# Stepwise mutation of a nanobody against a CRM domain-containing protein

The target was a CRM domain-containing protein from Lactobacillaceae.

Target sequence: MIIKGKKNSFLRGKAQTIKPLIQIGHEGLSDNLLDQIELQVNKNELIKISLLQNTMVDANGLIDALTEFDDQIVPVQTIGSKVVIYKKAPKIKNRKISLELEKI

Starting nanobody sequence: QGQLVESGGGLVQPGGSLRLSCADAGDTLGKFLSAWYRQAPGKERELVARIISFGITSYADFVKGRFTISRDNAKSTLYLQMNSLKPEDTAMYYCARGKSRNPDNYYWGQGTRVTVSA

Folding the sequences together gives this model.
Amino acid sequence: MIIKGKKNSFLRGKAQTIKPLIQIGHEGLSDNLLDQIELQVNKNELIKISLLQNTMVDANGLIDALTEFDDQIVPVQTIGSKVVIYKKAPKIKNRKISLELEKI
Amino acid sequence: QGQLVESGGGLVQPGGSLRLSCADAGDTLGKFLSAWYRQAPGKERELVARIISFGITSYADFVKGRFTISRDNAKSTLYLQMNSLKPEDTAMYYCARGKSRNPDNYYWGQGTRVTVSA
């Protein structure tokens, strides 16, 4: 799934001011790390993930694993070693960015 | 898409081992999430093991380290190594393939029967 146009530009703009919540290093991907990413994106809707220099995981591989793990995850942006993903929160109380997207 | 064909089931004594195989004639097994499910008579189909990109695996709690899922992308074959088998492992075992953990649109094999009894 891909978000295009003004909605994608809005998400990219929001992403400029957020800090990476999750860092992926030498240990790479695991089921536990994917669970942690899911918890954070379910709560925050837009998160940034940092690929550290010592990782064997590249951005495309991370995106593939995440979308296999959860097909509602949407890749927003890859810049350098940073990957930004979006997901509409399953709990209504956590829906903030998704509500803003509906107005666009 | 190809057909998924399971093999390797049979009758085995408690404590024994079996290796299940699942061949994908469409040669797409490595690009998709692959899984083993099982269904005992009168019960719902349940996940046994799953494997996704980077070889990330997950197992149902009842497996407790006894089973190992793996795949050989060159042969387009998914495996389930089953050790320390118990009578409660008796079930029809199904190979499945999908784009994500959401099973709604999975492709399923026809199953291979595993019977564990003295």

All structures and outcomes were predicted rather than measured, and real binding may differ.

## 1. I to L at position 52

The first step changed I to L at position 52, in the binder's CDR2, where isoleucine only grazed target L34, A65 and E68. Introduced into the starting design, the mutation was a large improvement for predicted binding, and the variant became the reference for the next comparison.

L52 rested against target E68, and binder L33 gained packing and a backbone hydrogen bond with the same glutamate. Moving the side-chain branch farther from the backbone probably let the binder settle more closely around E68.

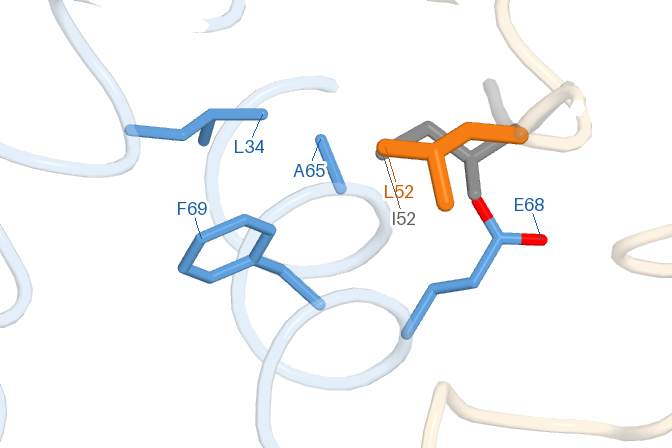
I (gray) to L (orange) at binder position 52, with target L34, A65, E68 and F69 in blue. Here and below, any dashes link polar atoms that lie close in one sampled model; the text follows the consensus of the predictions, so the two can differ.

## 2. F to L at position 54

This step changed F to L at position 54 in CDR2, where the aromatic ring lay against target A65 in the reference. The variant was expected to bind the target more tightly than the reference, and replaced it.

L54 sat against target G61, and binder S58 came into contact with target D31. A smaller aliphatic group may have fitted this helical surface better than a rigid ring.

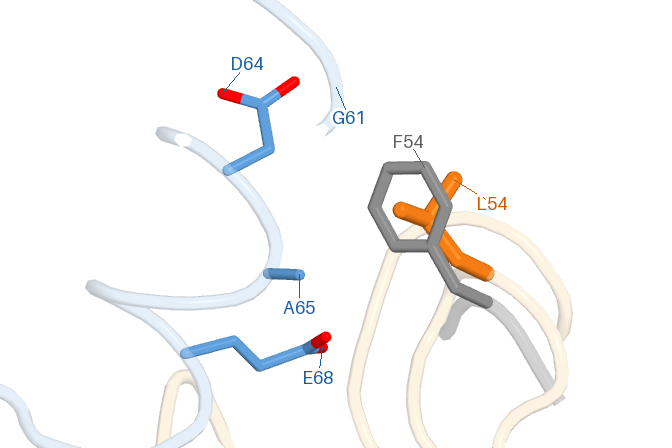
F to L at binder position 54, with target G61, D64, A65 and E68.

## 3. S to G at position 53

The mutation was S to G at position 53 in CDR2. The serine hydrogen-bonded to target E68 through its backbone and its hydroxyl. According to the model, glycine likely diminished binding, and it was not kept.

G53 retained only the backbone bond. The missing hydroxyl was the simplest explanation, although greater loop flexibility may have contributed.

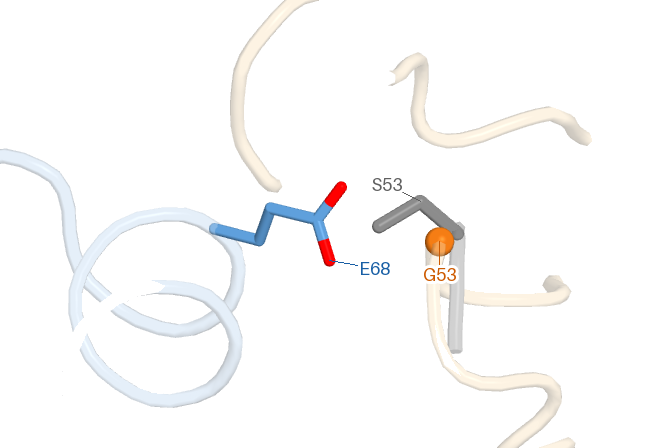
S to G at binder position 53, with target E68.

## 4. S to T at position 100

In CDR3, S was changed to T at position 100. The serine lay against target E68 and D71 and hydrogen-bonded to D71. Relative to the reference, the mutation was predicted to be highly detrimental to binding, so serine stayed.

T100 touched the same residues without the hydrogen bond, and binder S58 lost contact with target D31. The added methyl group may have kept the hydroxyl from turning toward D71.

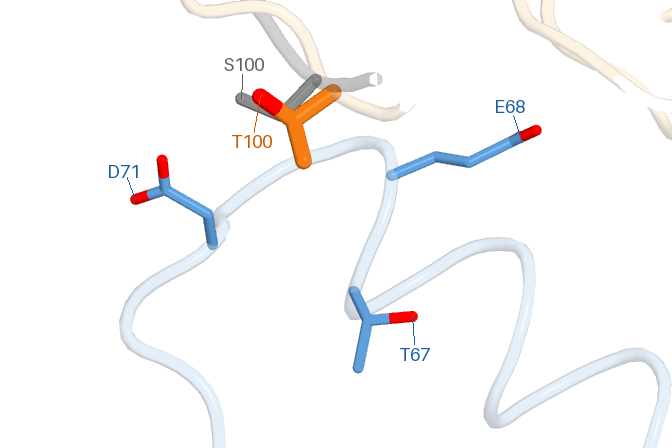
S to T at binder position 100, with target T67, E68 and D71.

## 5. L to I at position 52

This step changed L to I at position 52, restoring the starting residue with binder L54 now present. The leucine had been resting on target E68. In the predictions, the reversal appeared to compromise binding, and the reference stood.

I52 contacted target A65 instead, and binder L33 lost its backbone hydrogen bond to target E68. As in step 1, a branch next to the backbone seemed poorly suited to this position.

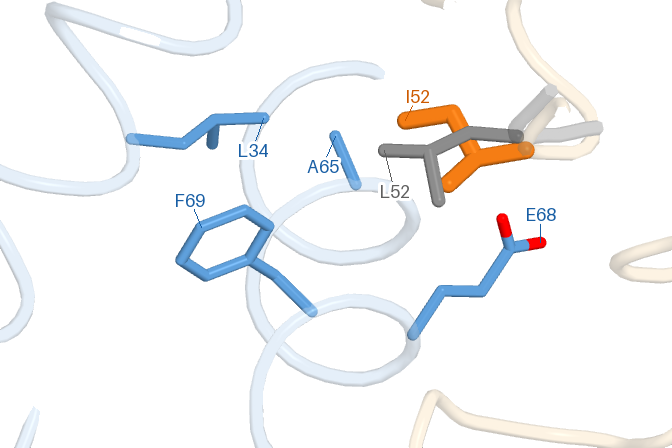
L to I at binder position 52, with target L34, A65, E68 and F69.

## 6. S to D at position 53

Changing S to D at position 53 replaced the CDR2 serine whose backbone and hydroxyl engaged target E68. In this binder, the mutation was a major setback for predicted binding and was discarded.

The model could not place the variant reliably on the target, so no new contacts could be assigned. Aspartate would presumably both remove a hydrogen-bond donor and repel E68, which could explain why it cost more than glycine.

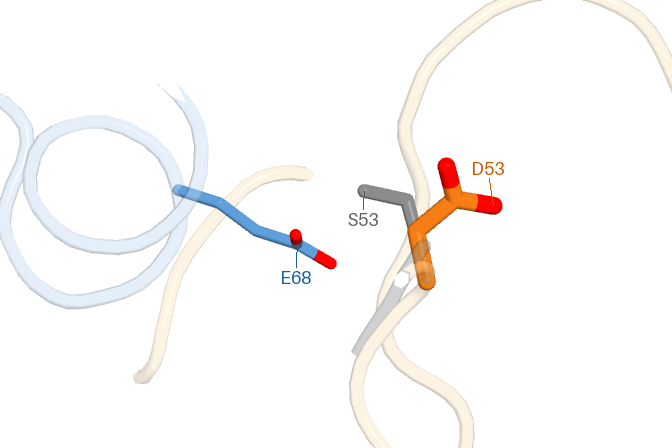
S to D at binder position 53, with target E68.

## 7. R to V at position 101

The mutation was R to V at position 101 in CDR3. The arginine formed a salt bridge with target E38 and a main-chain hydrogen bond with the backbone of target E68. It also leaned on target F69 and hydrogen-bonded to that residue's backbone. The variant was expected to bind far more weakly than the reference and was dropped.

V101 preserved the main-chain bond to E68 and the packing with F69, but neither the salt bridge nor the bond to F69. The penalty probably reflected these polar losses, which a short hydrocarbon side chain could not make good.

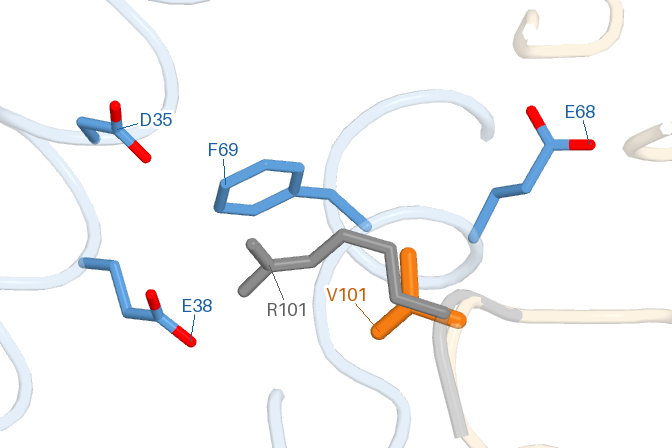
R to V at binder position 101, with target D35, E38, E68 and F69.

## 8. S to A at position 58

In CDR2, S was changed to A at position 58, where serine touched target D31. The model indicated that the mutation likely enhanced binding, and the variant became the reference.

A58 still touched D31, and binder R50 now formed a salt bridge with that aspartate, while binder L33 lost its backbone hydrogen bond to target E68. Removing the hydroxyl may have helped R50 and D31 pair, a gain that apparently outweighed the loss.

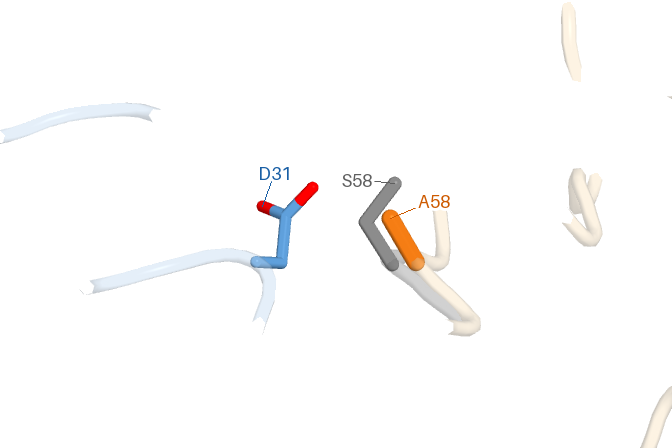
S to A at binder position 58, with target D31.

## 9. L to H at position 33

This step changed L to H at position 33 in CDR1, where leucine made only marginal contact with target E68. Relative to the reference, the mutation was computed to be strongly detrimental to binding and was not retained.

H33 pressed against E68 and formed a backbone hydrogen bond to it, so the contacts did not explain the result. One possibility was that the site accommodated a polar ring poorly.

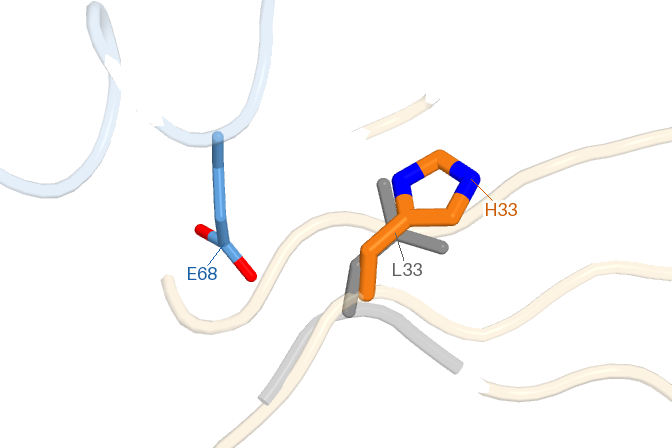
L to H at binder position 33, with target E68.

## 10. L to Q at position 52

The mutation was L to Q at position 52, where the CDR2 leucine lay against target E68. In the computed comparison, glutamine appeared to boost binding, and it was carried into the reference.

Q52 maintained that packing and added hydrogen bonds to E68 and to the backbone of target A65. Like leucine, glutamine has no branch next to the backbone, and its amide probably satisfied polar groups that neither leucine nor isoleucine could.

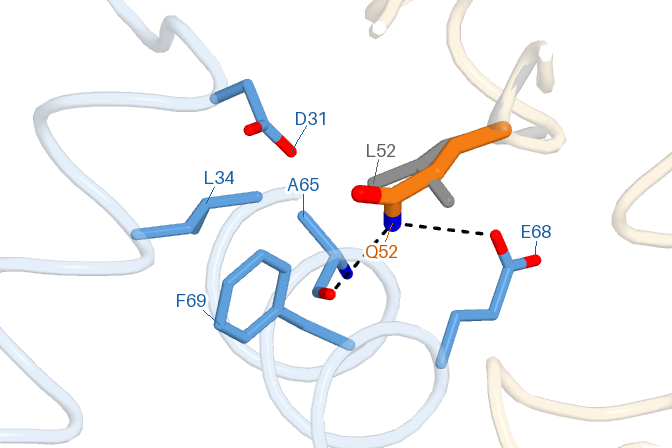
L to Q at binder position 52, with target D31, L34, A65, E68 and F69.

## 11. R to E at position 50

In CDR2, R was changed to E at position 50, where arginine formed a salt bridge with target D31. Introduced into the reference, the mutation was a severe setback for modelled binding, and arginine was kept.

E50 placed a negative charge near D31. Binder R101 switched its salt bridge from target E38 to D31, and binder Q52 lost its hydrogen bonds to target A65 and E68. The charge reversal seemed to disturb the polar network well beyond the mutated site.

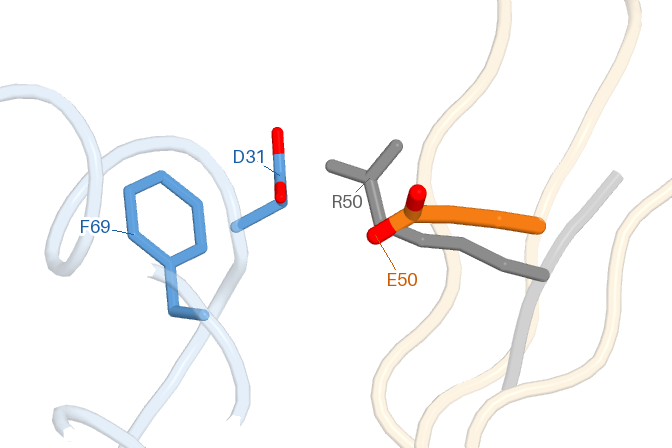
R to E at binder position 50, with target D31 and F69.

## 12. K to R at position 99

This step changed K to R at position 99 in CDR3, where lysine just brushed target T67 and E68. The variant was expected to bind about as tightly as the reference, which remained unchanged.

R99 made similarly faint contact with those residues. Exchanging one long cation for another at the edge of the interface probably altered little.

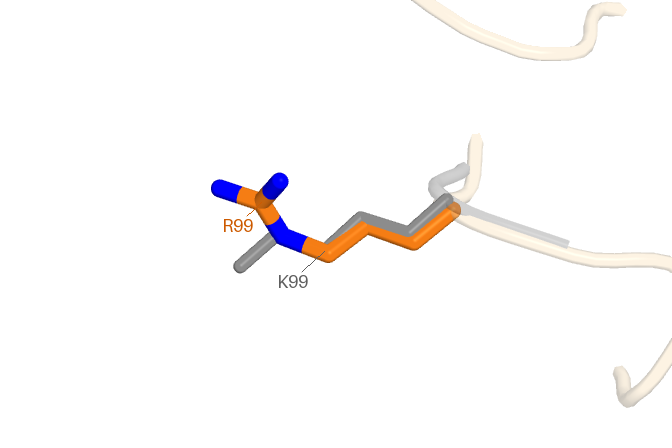
K to R at binder position 99, with no target residue near enough to be drawn.

## 13. R to K at position 101

The mutation was R to K at position 101, where the CDR3 arginine paired with target E38, hydrogen-bonded to the backbones of target E68 and F69, and rested on F69. By the model's estimate, lysine likely diminished binding, and it was not adopted.

K101 kept the main-chain bond to E68 and the packing with F69 but, like valine, lost the salt bridge and the bond to F69. Binder Q52 also lost its packing with E68, and binder N102 its hydrogen bond to target D71. Length and charge may have made lysine less costly than valine, but the full set of contacts seemed to require arginine's guanidinium group.

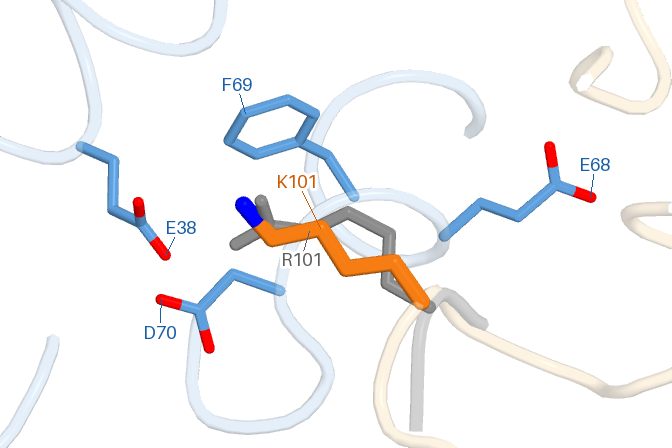
R to K at binder position 101, with target E38, E68, F69 and D70.

## 14. L to I at position 33

In CDR1, L was changed to I at position 33, where leucine only skimmed target E68. Relative to the reference, the mutation was predicted to be roughly neutral for binding, and leucine stayed.

I33 touched E68 just as lightly. Together with the histidine result, this suggested that aliphatic character mattered more here than the position of the branch.

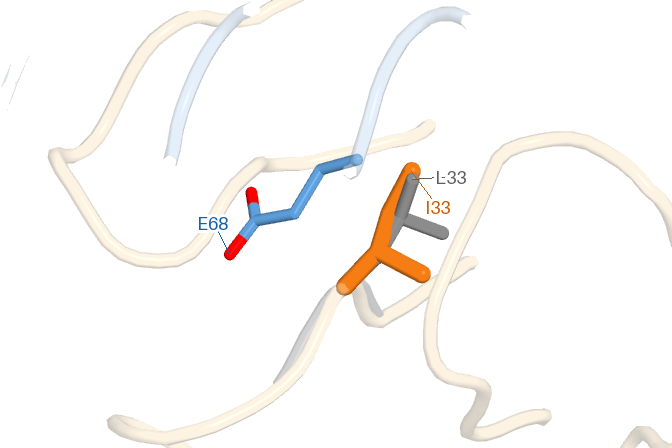
L to I at binder position 33, with target E68.

## 15. N to S at position 102

This step changed N to S at position 102 in CDR3, where asparagine hydrogen-bonded to target D71. In the predictions, the mutation appeared to be neutral, and the reference was retained.

S102 lost the bond and scarcely reached D71. That interaction therefore seemed to contribute little, perhaps because water could readily take its place.

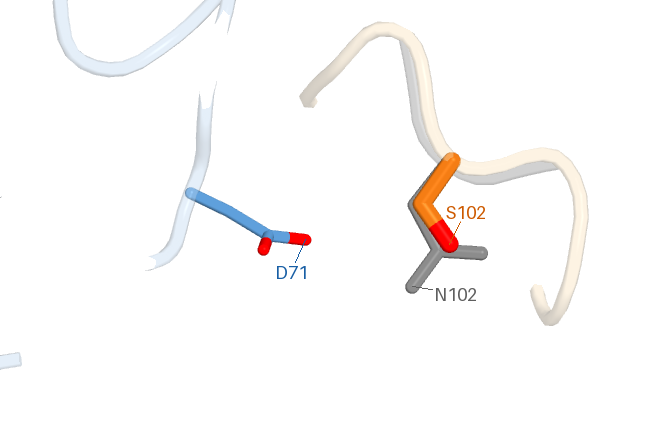
N to S at binder position 102, with target D71.

## 16. I to R at position 56

The mutation was I to R at position 56 in CDR2, where isoleucine nestled against target L29, S30, D31 and L34. In this binder, it was a large setback for predicted binding and was rejected.

No dependable arrangement of the complex emerged, leaving the new contacts unknown. Despite the nearby D31, a long charged side chain was probably a poor match for a patch lined by leucines.

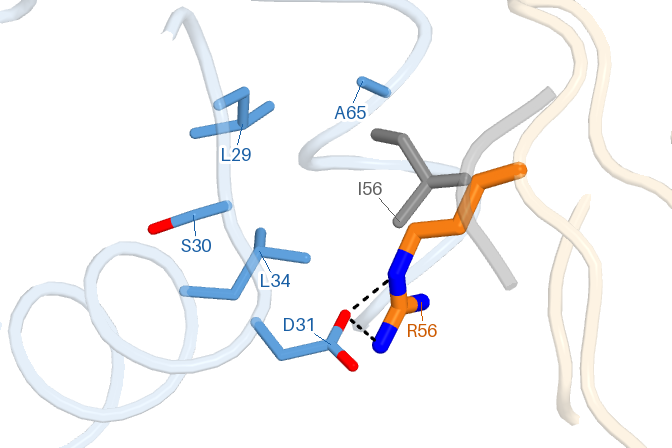
I to R at binder position 56, with target L29, S30, D31, L34 and A65.

## Final design and target preferences

The best design was the reference established in step 10, which was predicted to bind far better than the start and had a confidently modelled interface. Its net mutations, all in CDR2, were I to Q at position 52, F to L at position 54 and S to A at position 58.

Final nanobody sequence: QGQLVESGGGLVQPGGSLRLSCADAGDTLGKFLSAWYRQAPGKERELVARIQSLGITAYADFVKGRFTISRDNAKSTLYLQMNSLKPEDTAMYYCARGKSRNPDNYYWGQGTRVTVSA

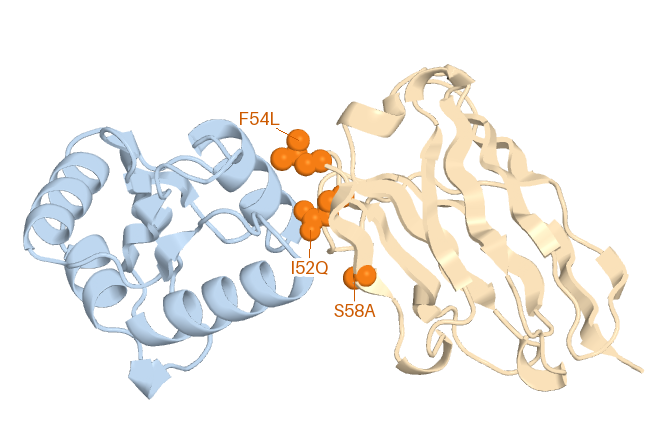
The final complex, with the target in pale blue, the binder in pale orange and side chains that differ from the start as orange spheres.

The predictions favored a binder whose CDR2 and CDR3 met this acidic surface with cations and well-placed hydrogen-bond donors. Arginine was preferred at binder positions 50 and 101, opposite target D31 and E38. Glutamine at position 52 and serine at 53 best served target E68, as serine at 100 did target D71. Nonpolar side chains completed the fit: leucine at 54 against target G61, isoleucine at 56 against target L29 and L34, and a small alanine at 58 beside target D31. Binder positions 99 and 102 tolerated the conservative mutations tried, and position 33 accepted leucine or isoleucine.

The predictions argued against acidic residues at binder positions 50 and 53, arginine at 56, histidine at 33, and a branch next to the backbone at 52 or 100. They also disfavored phenylalanine at 54, removing the hydroxyl at 53, and replacing R101, even with lysine.